# Design review of a minibinder against a GNAT family N-acetyltransferase

The starting design was an 84-residue helical minibinder, modelled against a GNAT family N-acetyltransferase. All structures and binding effects described here were computed, and none was measured.

Target sequence: MNIQLKVVTRENWEDALKLQVKDNQTKFVPSVAVSLAKVYIKPDGDAVEYQPFAIYNGDLMVGFVMHAVVKETTDMYWINGFIIDQKQQGNGYGKAALQESIYLIKNTFKACKEIRLTVHKDNISAKKLYESYGFQPLGHDYDGEEVYRLFV

Starting binder sequence: MSVEDFVRKYMSLEEVEKLLEYALKSIAALPEFRGEAERLLARIRAARSWSEFKKLVREVRRLIAEVDAELGAFAPYHYFYRRR

Here is the predicted structure of the unmutated complex.
């Protein structure tokens, strides 16, 4: 297993659009196309910087993750739009990619003291993944989304 | 990498239009959003001016925010704005 995050570029963005979650997961996460569109559209305002990555195992693209950050904050570093392709699930790639995301955020943003994400309350498998890495709920629910954090 | 660096370096306006079409196609697969997504998709394909395209981008932005709220794919904007 050789999991790497590579910036989404002109060379790989159309391949990233082909990534699909399982049919029963589509209600929990937007498509890669929607996540990439946020980079251009900036639906969360100009202060939020979106950094999209394709997840590779060696030369094979297996997933997508985006970092949504507000620089120089302690707690506005979000892992967003995280998917593993349906054909690649069950191989430990999700946990390895989550580790790489955390390392990249921590090493890039020295002010960061915690990393956050949201997860749909009914997405039990994603909750188990995040908890297995040490994410803990903040204790508030927001329109059916639970906020989790990892202190770094 | 900044948002603007990604867009400026890696995507032409034509490529952005193509990306928005893919996004709208994926949203149209969701029954509650299908009608609006298909109408916006048709309008993007028919757009003939920069002014028309900019209006459509704003409408797509609003639709994506609604989809994020419905899917529970919380964006930082929803967290910052709706944190009460």
């Amino acid at each position: 297993m050789n999991i790497q995050l590579k910036v989404v570029t002109r060379e790989n963005w159309e391949d990233a659009l082909k990534l699909q979650v399982k049919d029963n997961q589509t209600k929990f996460v937007p498509s890669v196309a929607v996540s990439l569109a946020k980079v251009y559209i900036k639906p969360d305002g100009d202060a939020v910087e979106y950094q999209p990555f394709a997840i590779y195992n060696g030369d094979l693209m297996v997933g997508f993750v985006m970092h949504a950050v507000v620089k120089e904050t302690t707690d506005m570093y979000w892992i967003n739009g995280f998917i593993i392709d349906q054909k690649q699930q069950g191989n430990g790639y999700g946990k390895a990619a989550l580790q790489e995301s955390i390392y990249l955020i921590k090493n890039t943003f020295k002010a960061c003291k915690e990393i956050r994400l949201t997860v749909h309350k009914d997405n039990i498998s994603a909750k188990k993944l995040y908890e297995s890495y040490g994410f803990q709920p903040l204790g508030h629910d927001y329109d059916g989304e639970e906020v989790y954090r990892l202190f770094v | 990498m900044s948002v603007e660096d990604f867009v400026r370096k890696y995507m032409s306006l034509e490529e952005v239009e193509k990306l928005l079409e893919y996004a709208l196609k994926s949203i149209a697969a969701l029954p509650e959003f299908r009608g609006e997504a298909e109408r916006l998709l048709a309008r993007i394909r028919a757009a003939r001016s920069w002014s028309e395209f900019k209006k459509l981008v704003r409408e797509v932005r609003r639709l994506i925010a609604e989809v994020d709220a419905e899917l529970g794919a919380f964006a930082p904007y929803h967290y910052f704005y709706r944190r009460r």

The binder's first, second and fourth helices lay against a largely hydrophobic target surface formed by Trp13 and the helix running from Ala33 to Ile41. A loop and the short fifth helix reached a second patch, around target Asp44, Trp78, Tyr142 and Glu145. Each trial mutated the baseline, meaning the best binder so far, and was compared with it.

Trial 1. Glu15 to Asp was paired with Ala75 to Lys. Glu15, in the second helix, had touched target Trp13 and formed a salt bridge with Arg10, while loop residue Ala75 had grazed target Asp44 and Asn80. The bottom line was essentially unchanged predicted binding, and the baseline stayed. Asp15 kept the tryptophan contact without the salt bridge, and Lys75 made only glancing contacts, suggesting that the bridge was dispensable here.

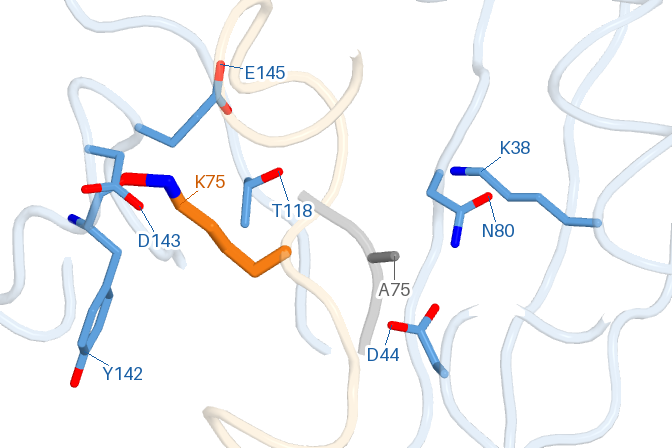
Ala75 to Lys, with the old side chain gray, the new one orange, and target residues including Asp44, Asn80 and Tyr142 blue. The close-ups each come from a single predicted structure, whose polar contacts are dashed; the text counts only contacts that most of the models share.

Trial 2. Phe74 to His and Phe80 to Leu replaced a loop ring touching target Tyr142 and a fifth-helix ring touching target Val48, Val70 and Met76. So edited, the binder was predicted to bind about as strongly, and neither mutation was kept. His74 only brushed the target, and Leu80 retained just Met76. Neither phenylalanine appeared essential.

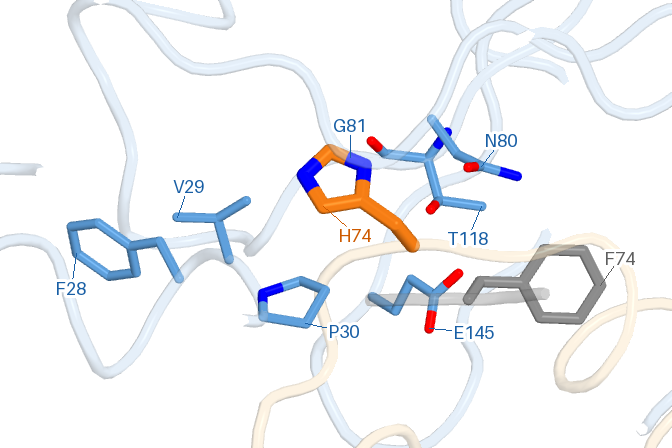
Phe74 to His, near target Asn80, Thr118 and Glu145.

Trial 3. Arg82 to Lys changed a tail residue that had rested against target Tyr142. Assuming this mutation, the complex was expected to be about as stable as before, so the baseline stood. Lys82 found no lasting partner, and binder Phe74 also left Tyr142, while binder Pro76 gained contact with target Asp44. The lost packing was probably minor or compensated.

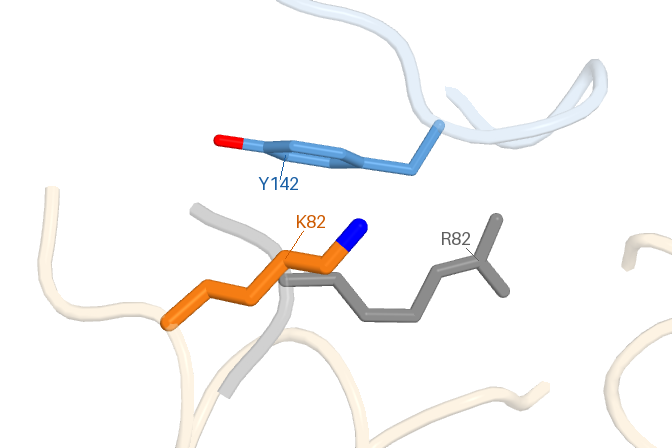
Arg82 to Lys beside target Tyr142, with the old binder overlaid on the new pose.

Trial 4. Leu19 to Asn came with Tyr77 to Val. Leu19, in the second helix, had nestled among target Trp13, Ala33, Leu36 and Ala37, and Tyr77, in the fifth, had contacted target Asp44. Through these mutations, predicted affinity fell sharply, and both were dropped. The binder could no longer be placed reliably. Burying a polar amide in a hydrophobic pocket was a plausible cause, although Val77 may have contributed.

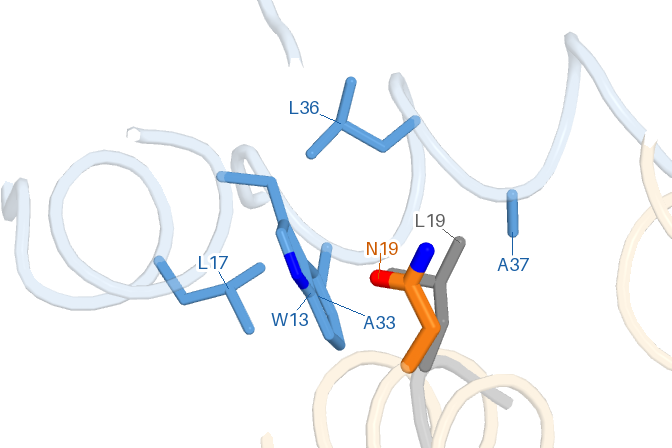
Leu19 to Asn, overlaid on the earlier pose among target Trp13, Ala33, Leu36 and Ala37.

Trial 5. Ala23 to Gly was combined with Arg61 to Met. Ala23 had touched target Ala33 and Val34, while Arg61, in the fourth helix, had lain against target Ile41 and Pro43 and hydrogen-bonded to the Ile41 backbone. When introduced, the pair severely impaired predicted binding and was discarded. No dependable binding arrangement emerged. Glycine may have loosened the second helix, and methionine could not donate arginine's hydrogen bond, but their effects were not separated.

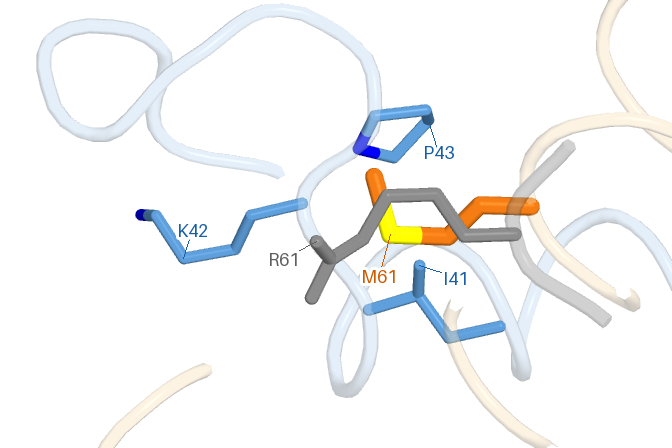
Arg61 to Met, near target Ile41, Lys42 and Pro43.

Trial 6. Phe74 to Gly and Ala75 to Gly removed loop side chains that had, respectively, touched target Tyr142 and grazed target Asp44 and Asn80. The bottom line was improved predicted binding, and both entered the baseline. The Gly74 backbone hydrogen-bonded to target Glu145, and binder Pro76 settled against target Asp44. Glycine's conformational freedom probably let the loop fit its backbone to this polar patch, though neither mutation was tested alone.

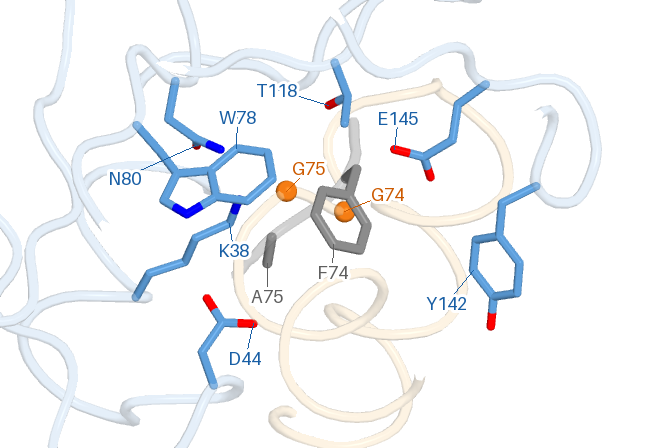
Phe74 to Gly and Ala75 to Gly, near target Asp44, Tyr142 and Glu145.

Trial 7. Leu19 to Tyr and Arg61 to Lys altered the residue in the pocket beside target Trp13 and the one against target Ile41 and Pro43. With these mutations, the binder was expected to bind far less strongly, and the baseline was retained. Its position on the target became uncertain. Tyrosine may have been too bulky and polar for the pocket, or lysine a poor substitute at the Ile41 backbone.

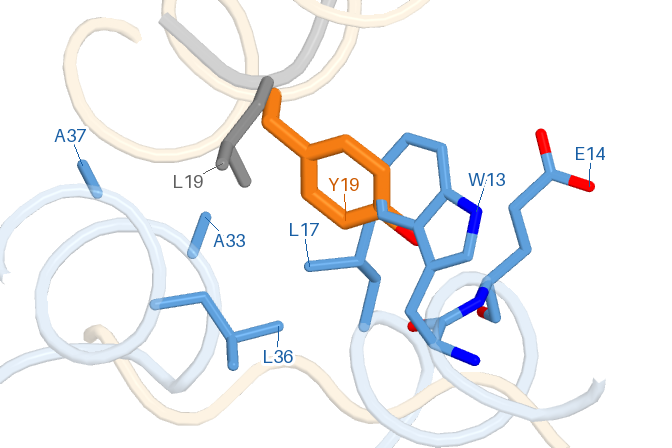
Leu19 to Tyr, overlaid on the earlier pose near target Trp13, Leu17 and Leu36.

Trial 8. Gly75 to Asp added a charge where the loop had lightly touched target Trp78, Thr118 and Glu145. Once the binder acquired it, the modelled complex was less stable, so glycine stayed. Binder Gly74 traded its hydrogen bond to target Glu145 for bonds to Asn80 and Thr118, and binder Arg82 left target Tyr142. Repulsion between the new carboxylate and Glu145 may have redirected the loop.

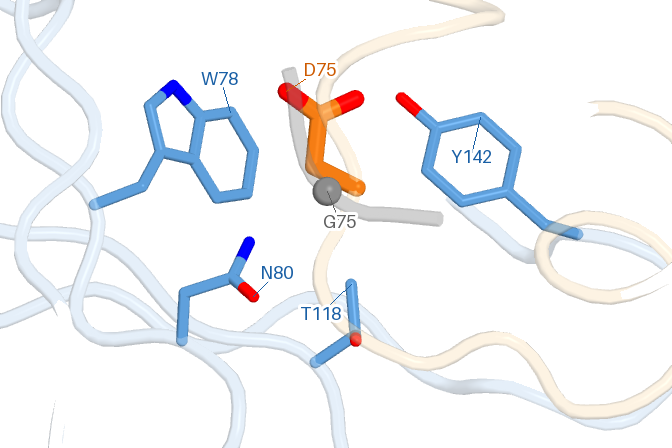
Gly75 to Asp, near target Trp78, Asn80 and Thr118.

Trial 9. Tyr22 to Trp accompanied Tyr77 to Arg. Tyr22, in the second helix, had leaned on target Leu17, and Tyr77 had met target Asp44 through packing and a backbone hydrogen bond. Through this pair, predicted affinity rose greatly, and both were carried forward. Trp22 still covered Leu17, while Arg77 formed a salt bridge with Asp44. Binder Phe6 and Leu71 also gained contacts with target Trp13 and Phe28, respectively. The charge pairing offered a likely explanation, but the larger ring could have shared the credit.

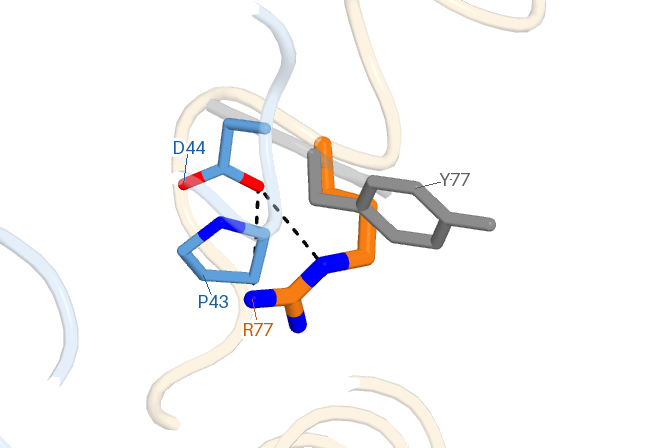
Tyr77 to Arg, beside target Pro43 and Asp44.

Trial 10. Met11 to Arg was paired with Glu70 to Ile. Met11, in the loop after the first helix, had touched target Trp13, and Glu70, late in the fourth helix, had skimmed target Lys27 and His120. When introduced, the mutations badly impaired predicted binding and were rejected. The binder shifted, Arg11 merely grazed target Tyr40, and Ile70 had no steady partner. Losing either the hydrophobic contact or the negative charge could have been responsible.

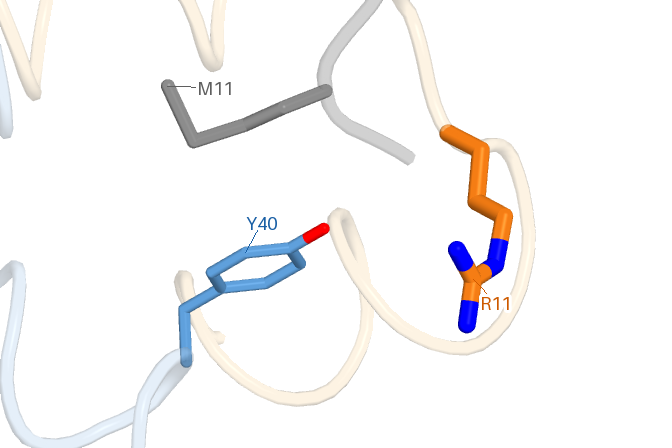
Met11 to Arg near target Tyr40, with the old binder overlaid on the new pose.

Trial 11. Arg61 to Trp and Ile64 to Phe changed fourth-helix residues that together had covered target Val34, Lys38, Ile41 and Pro43. The bottom line was much poorer predicted binding, leaving the baseline in place. The model gave no trustworthy placement. Aromatic rings on successive turns may have crowded this closely fitted helix face.

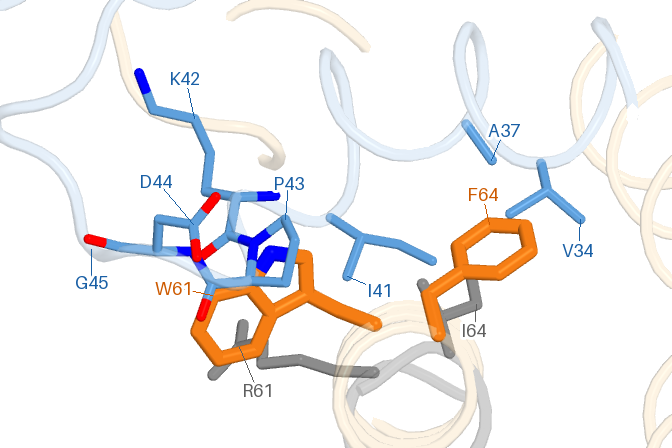
Arg61 to Trp and Ile64 to Phe, overlaid on the earlier pose near target Val34, Ile41 and Pro43.

Trial 12. Ser2 to Thr came with Glu4 to Leu. Ser2 had lacked a steady contact, whereas Glu4, in the first helix, had touched target Val39 and formed a salt bridge with Lys42, despite lying near Glu49. So edited, the binder was predicted to bind less strongly, and neither mutation was kept. Neither new residue engaged the target, and binder Phe6 and Arg8 lost contacts. Removing the salt bridge may have loosened the first helix's hold.

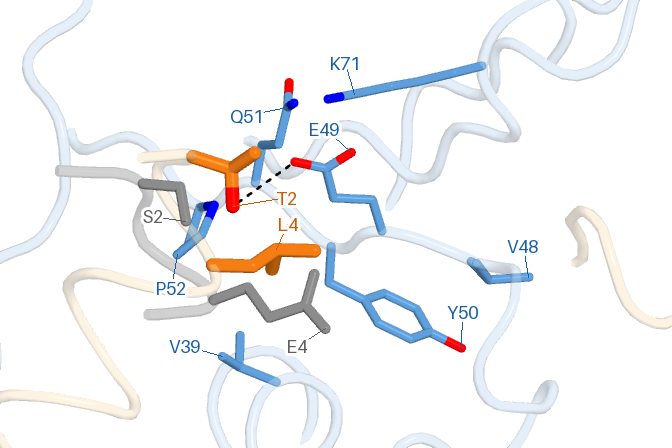
Ser2 to Thr and Glu4 to Leu, with target Val39, Glu49 and Pro52.

Trial 13. Glu70 to Arg and Arg77 to Lys replaced the acid skimming target Lys27 and His120 and the salt-bridge partner of target Asp44. Assuming both mutations, the complex was expected to be far less stable, and the baseline stood. Lys77 made a backbone hydrogen bond to Asp44 but no salt bridge, and binder Leu71, Gly74 and Pro76 lost contacts. Either mutation could have accounted for the decline.

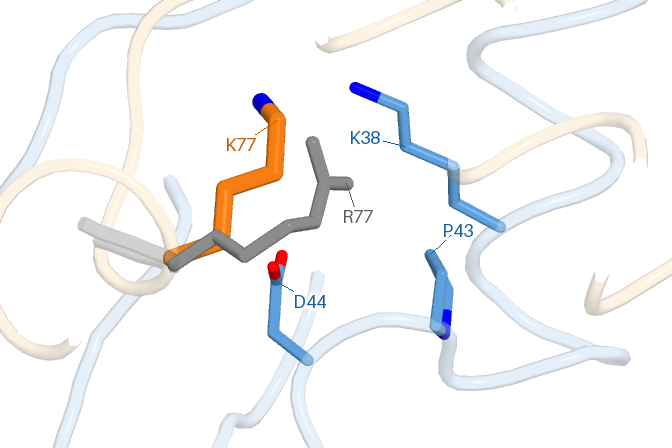
Arg77 to Lys, near target Lys38, Pro43 and Asp44.

Trial 14. Glu70 to Arg was made alone, reversing the charge near target Lys27 and His120. Through this single mutation, predicted affinity fell steeply, so glutamate remained. Arg70 grazed His120, and neighboring binder Leu71 lost its packing against target Phe28 and Val29. Repulsion from Lys27 was a possible cause, though the faint contacts at position 70 did not explain so large an effect. The previous result therefore could not be pinned on Lys77.

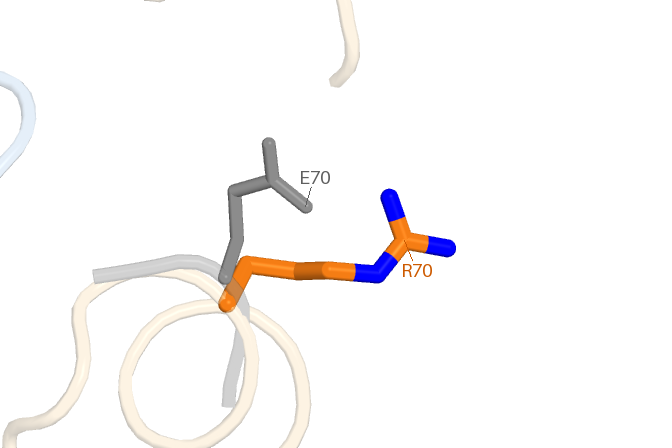
Glu70 to Arg, with no target residue close enough to be drawn.

Trial 15. Phe6 to Thr was combined with Ile27 to Pro. Phe6, in the first helix, had lain against target Thr9, Arg10 and Trp13, and Ile27, in the second, against target Val34. When introduced, the pair greatly impaired predicted binding and was set aside. The binder could not be positioned with confidence. Proline probably disrupted its helix, and threonine would have offered much less packing surface than the ring.

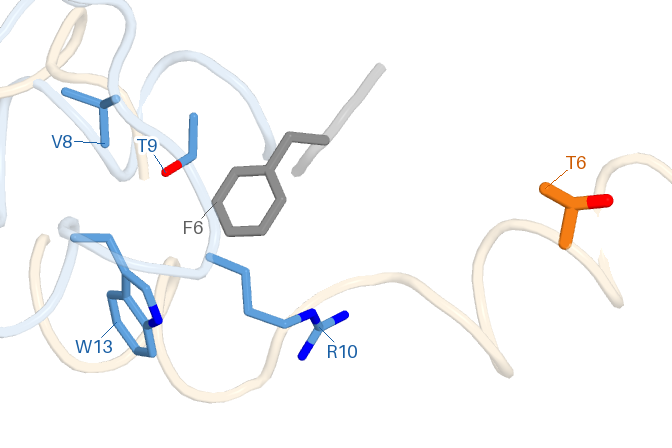
Phe6 to Thr, overlaid on the earlier pose near target Thr9, Arg10 and Trp13.

Trial 16. Phe6 to Tyr and Ala69 to Phe changed the ring beside target Trp13 and a fourth-helix residue that had brushed target Asp143 and Glu145. The bottom line was poorer predicted binding, and both were dropped. Tyr6 moved to target Tyr40, Phe69 found no lasting contact, and binder Val3 and Glu4 lost packing. The added hydroxyl may have displaced the first helix, although an effect of Phe69 could not be excluded.

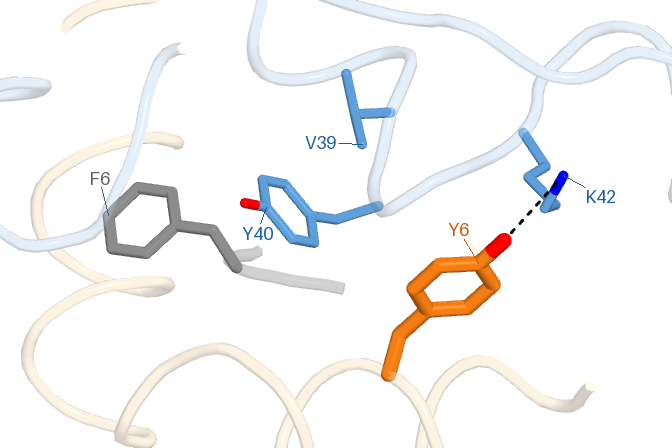
Phe6 to Tyr near target Val39, Tyr40 and Lys42, with the old binder overlaid on the new pose.

Trial 17. Ala65 to Ile enlarged a fourth-helix residue that had made no consistent target contact. With this mutation, the binder was predicted to bind more strongly, and it became the baseline. Ile65 reached target Pro43. The longer hydrophobic side chain probably extended the patch already formed by binder Arg61 and Ile64.

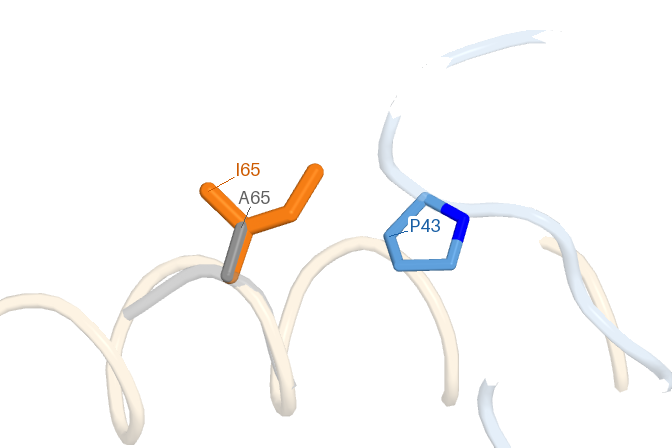
Ala65 to Ile, beside target Pro43.

Trial 18. Tyr79 to Glu replaced a fifth-helix ring that had sat among target Trp78, Arg116, Leu138 and Val147. Once the binder acquired it, the modelled complex was less stable, so tyrosine stayed. Glu79 formed a salt bridge with target Arg116 and touched Met76 and Trp78, but left Leu138 and Val147. Binder Ala73 and Gly74 also lost their hydrogen bonds to target Glu145. The new charge pair apparently did not repay these losses.

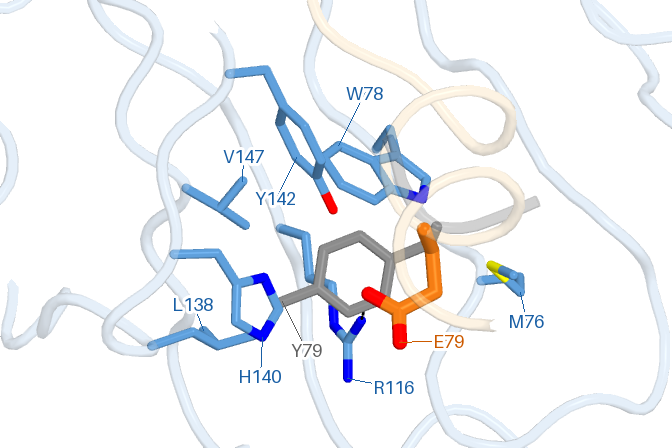
Tyr79 to Glu, among target Trp78, Arg116, Leu138 and Val147.

Trial 19. Tyr10 to Asn accompanied Lys18 to Leu. Tyr10, in the first helix, had made a backbone hydrogen bond to target Arg10, while Lys18, in the second, had touched target Trp13 and formed a salt bridge with Glu14. Through these mutations, predicted affinity fell, and neither was adopted. Asn10 kept the hydrogen bond and Leu18 the packing, but the salt bridge disappeared, as did distant loop bonds to target Glu145. The missing charge pair was a plausible cause, though it was not isolated.

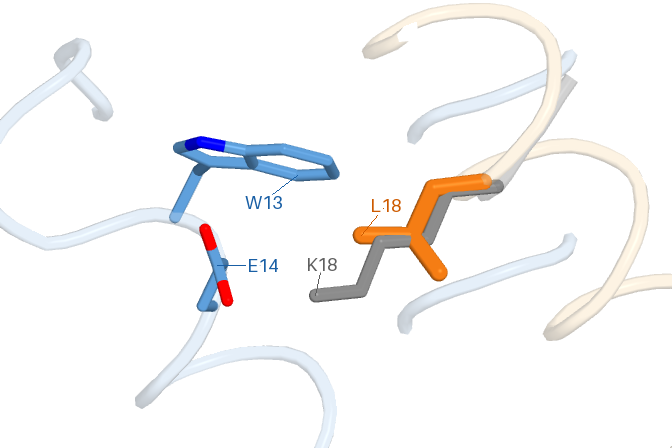
Lys18 to Leu, beside target Trp13 and Glu14.

The best design overall came from trial 17 and carried Tyr22 to Trp, Ala65 to Ile, Phe74 to Gly, Ala75 to Gly and Tyr77 to Arg. Its predicted binding was far better than that of the starting design, and its interface was modelled with confidence.

Final binder sequence: MSVEDFVRKYMSLEEVEKLLEWALKSIAALPEFRGEAERLLARIRAARSWSEFKKLVREVRRLIIEVDAELGAGGPRHYFYRRR

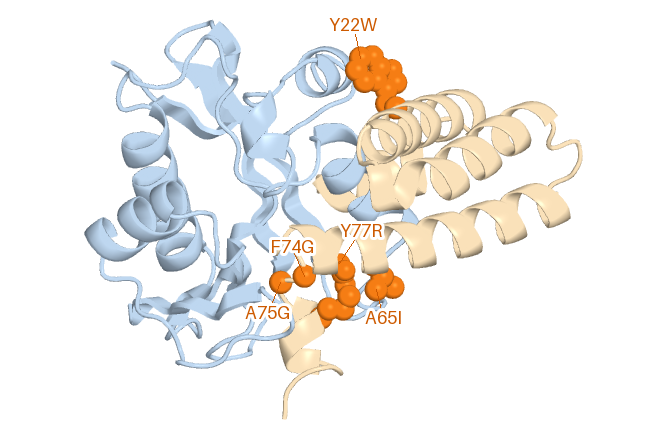
The whole final complex, with the target pale blue, the binder pale orange and side chains that differ from the start as orange spheres.

On the target's helical surface, the predictions favored closely fitted hydrophobic side chains: binder Phe6, Met11 and Leu19 around target Trp13, Trp22 against target Leu17, Ala23 and Ile27 against target Val34, and Ile64 and Ile65 along target Ile41 and Pro43. They also favored keeping binder Arg61 at the target's Ile41 backbone and Lys18 opposite target Glu14. At the second patch, they favored glycines at binder positions 74 and 75, with backbone bonds to target Glu145 and Thr118, arginine at 77 facing target Asp44, and an aromatic ring at 79 beside target Trp78.

Single mutations argued against arginine in place of binder Glu70 and against acids at 75 or 79. With less certainty, because the mutations came in pairs, the predictions also disfavored polar or oversized residues at 19, added aromatic bulk at 61 and 64, glycine or proline within the second helix, and replacement of Glu4, Phe6 or Met11.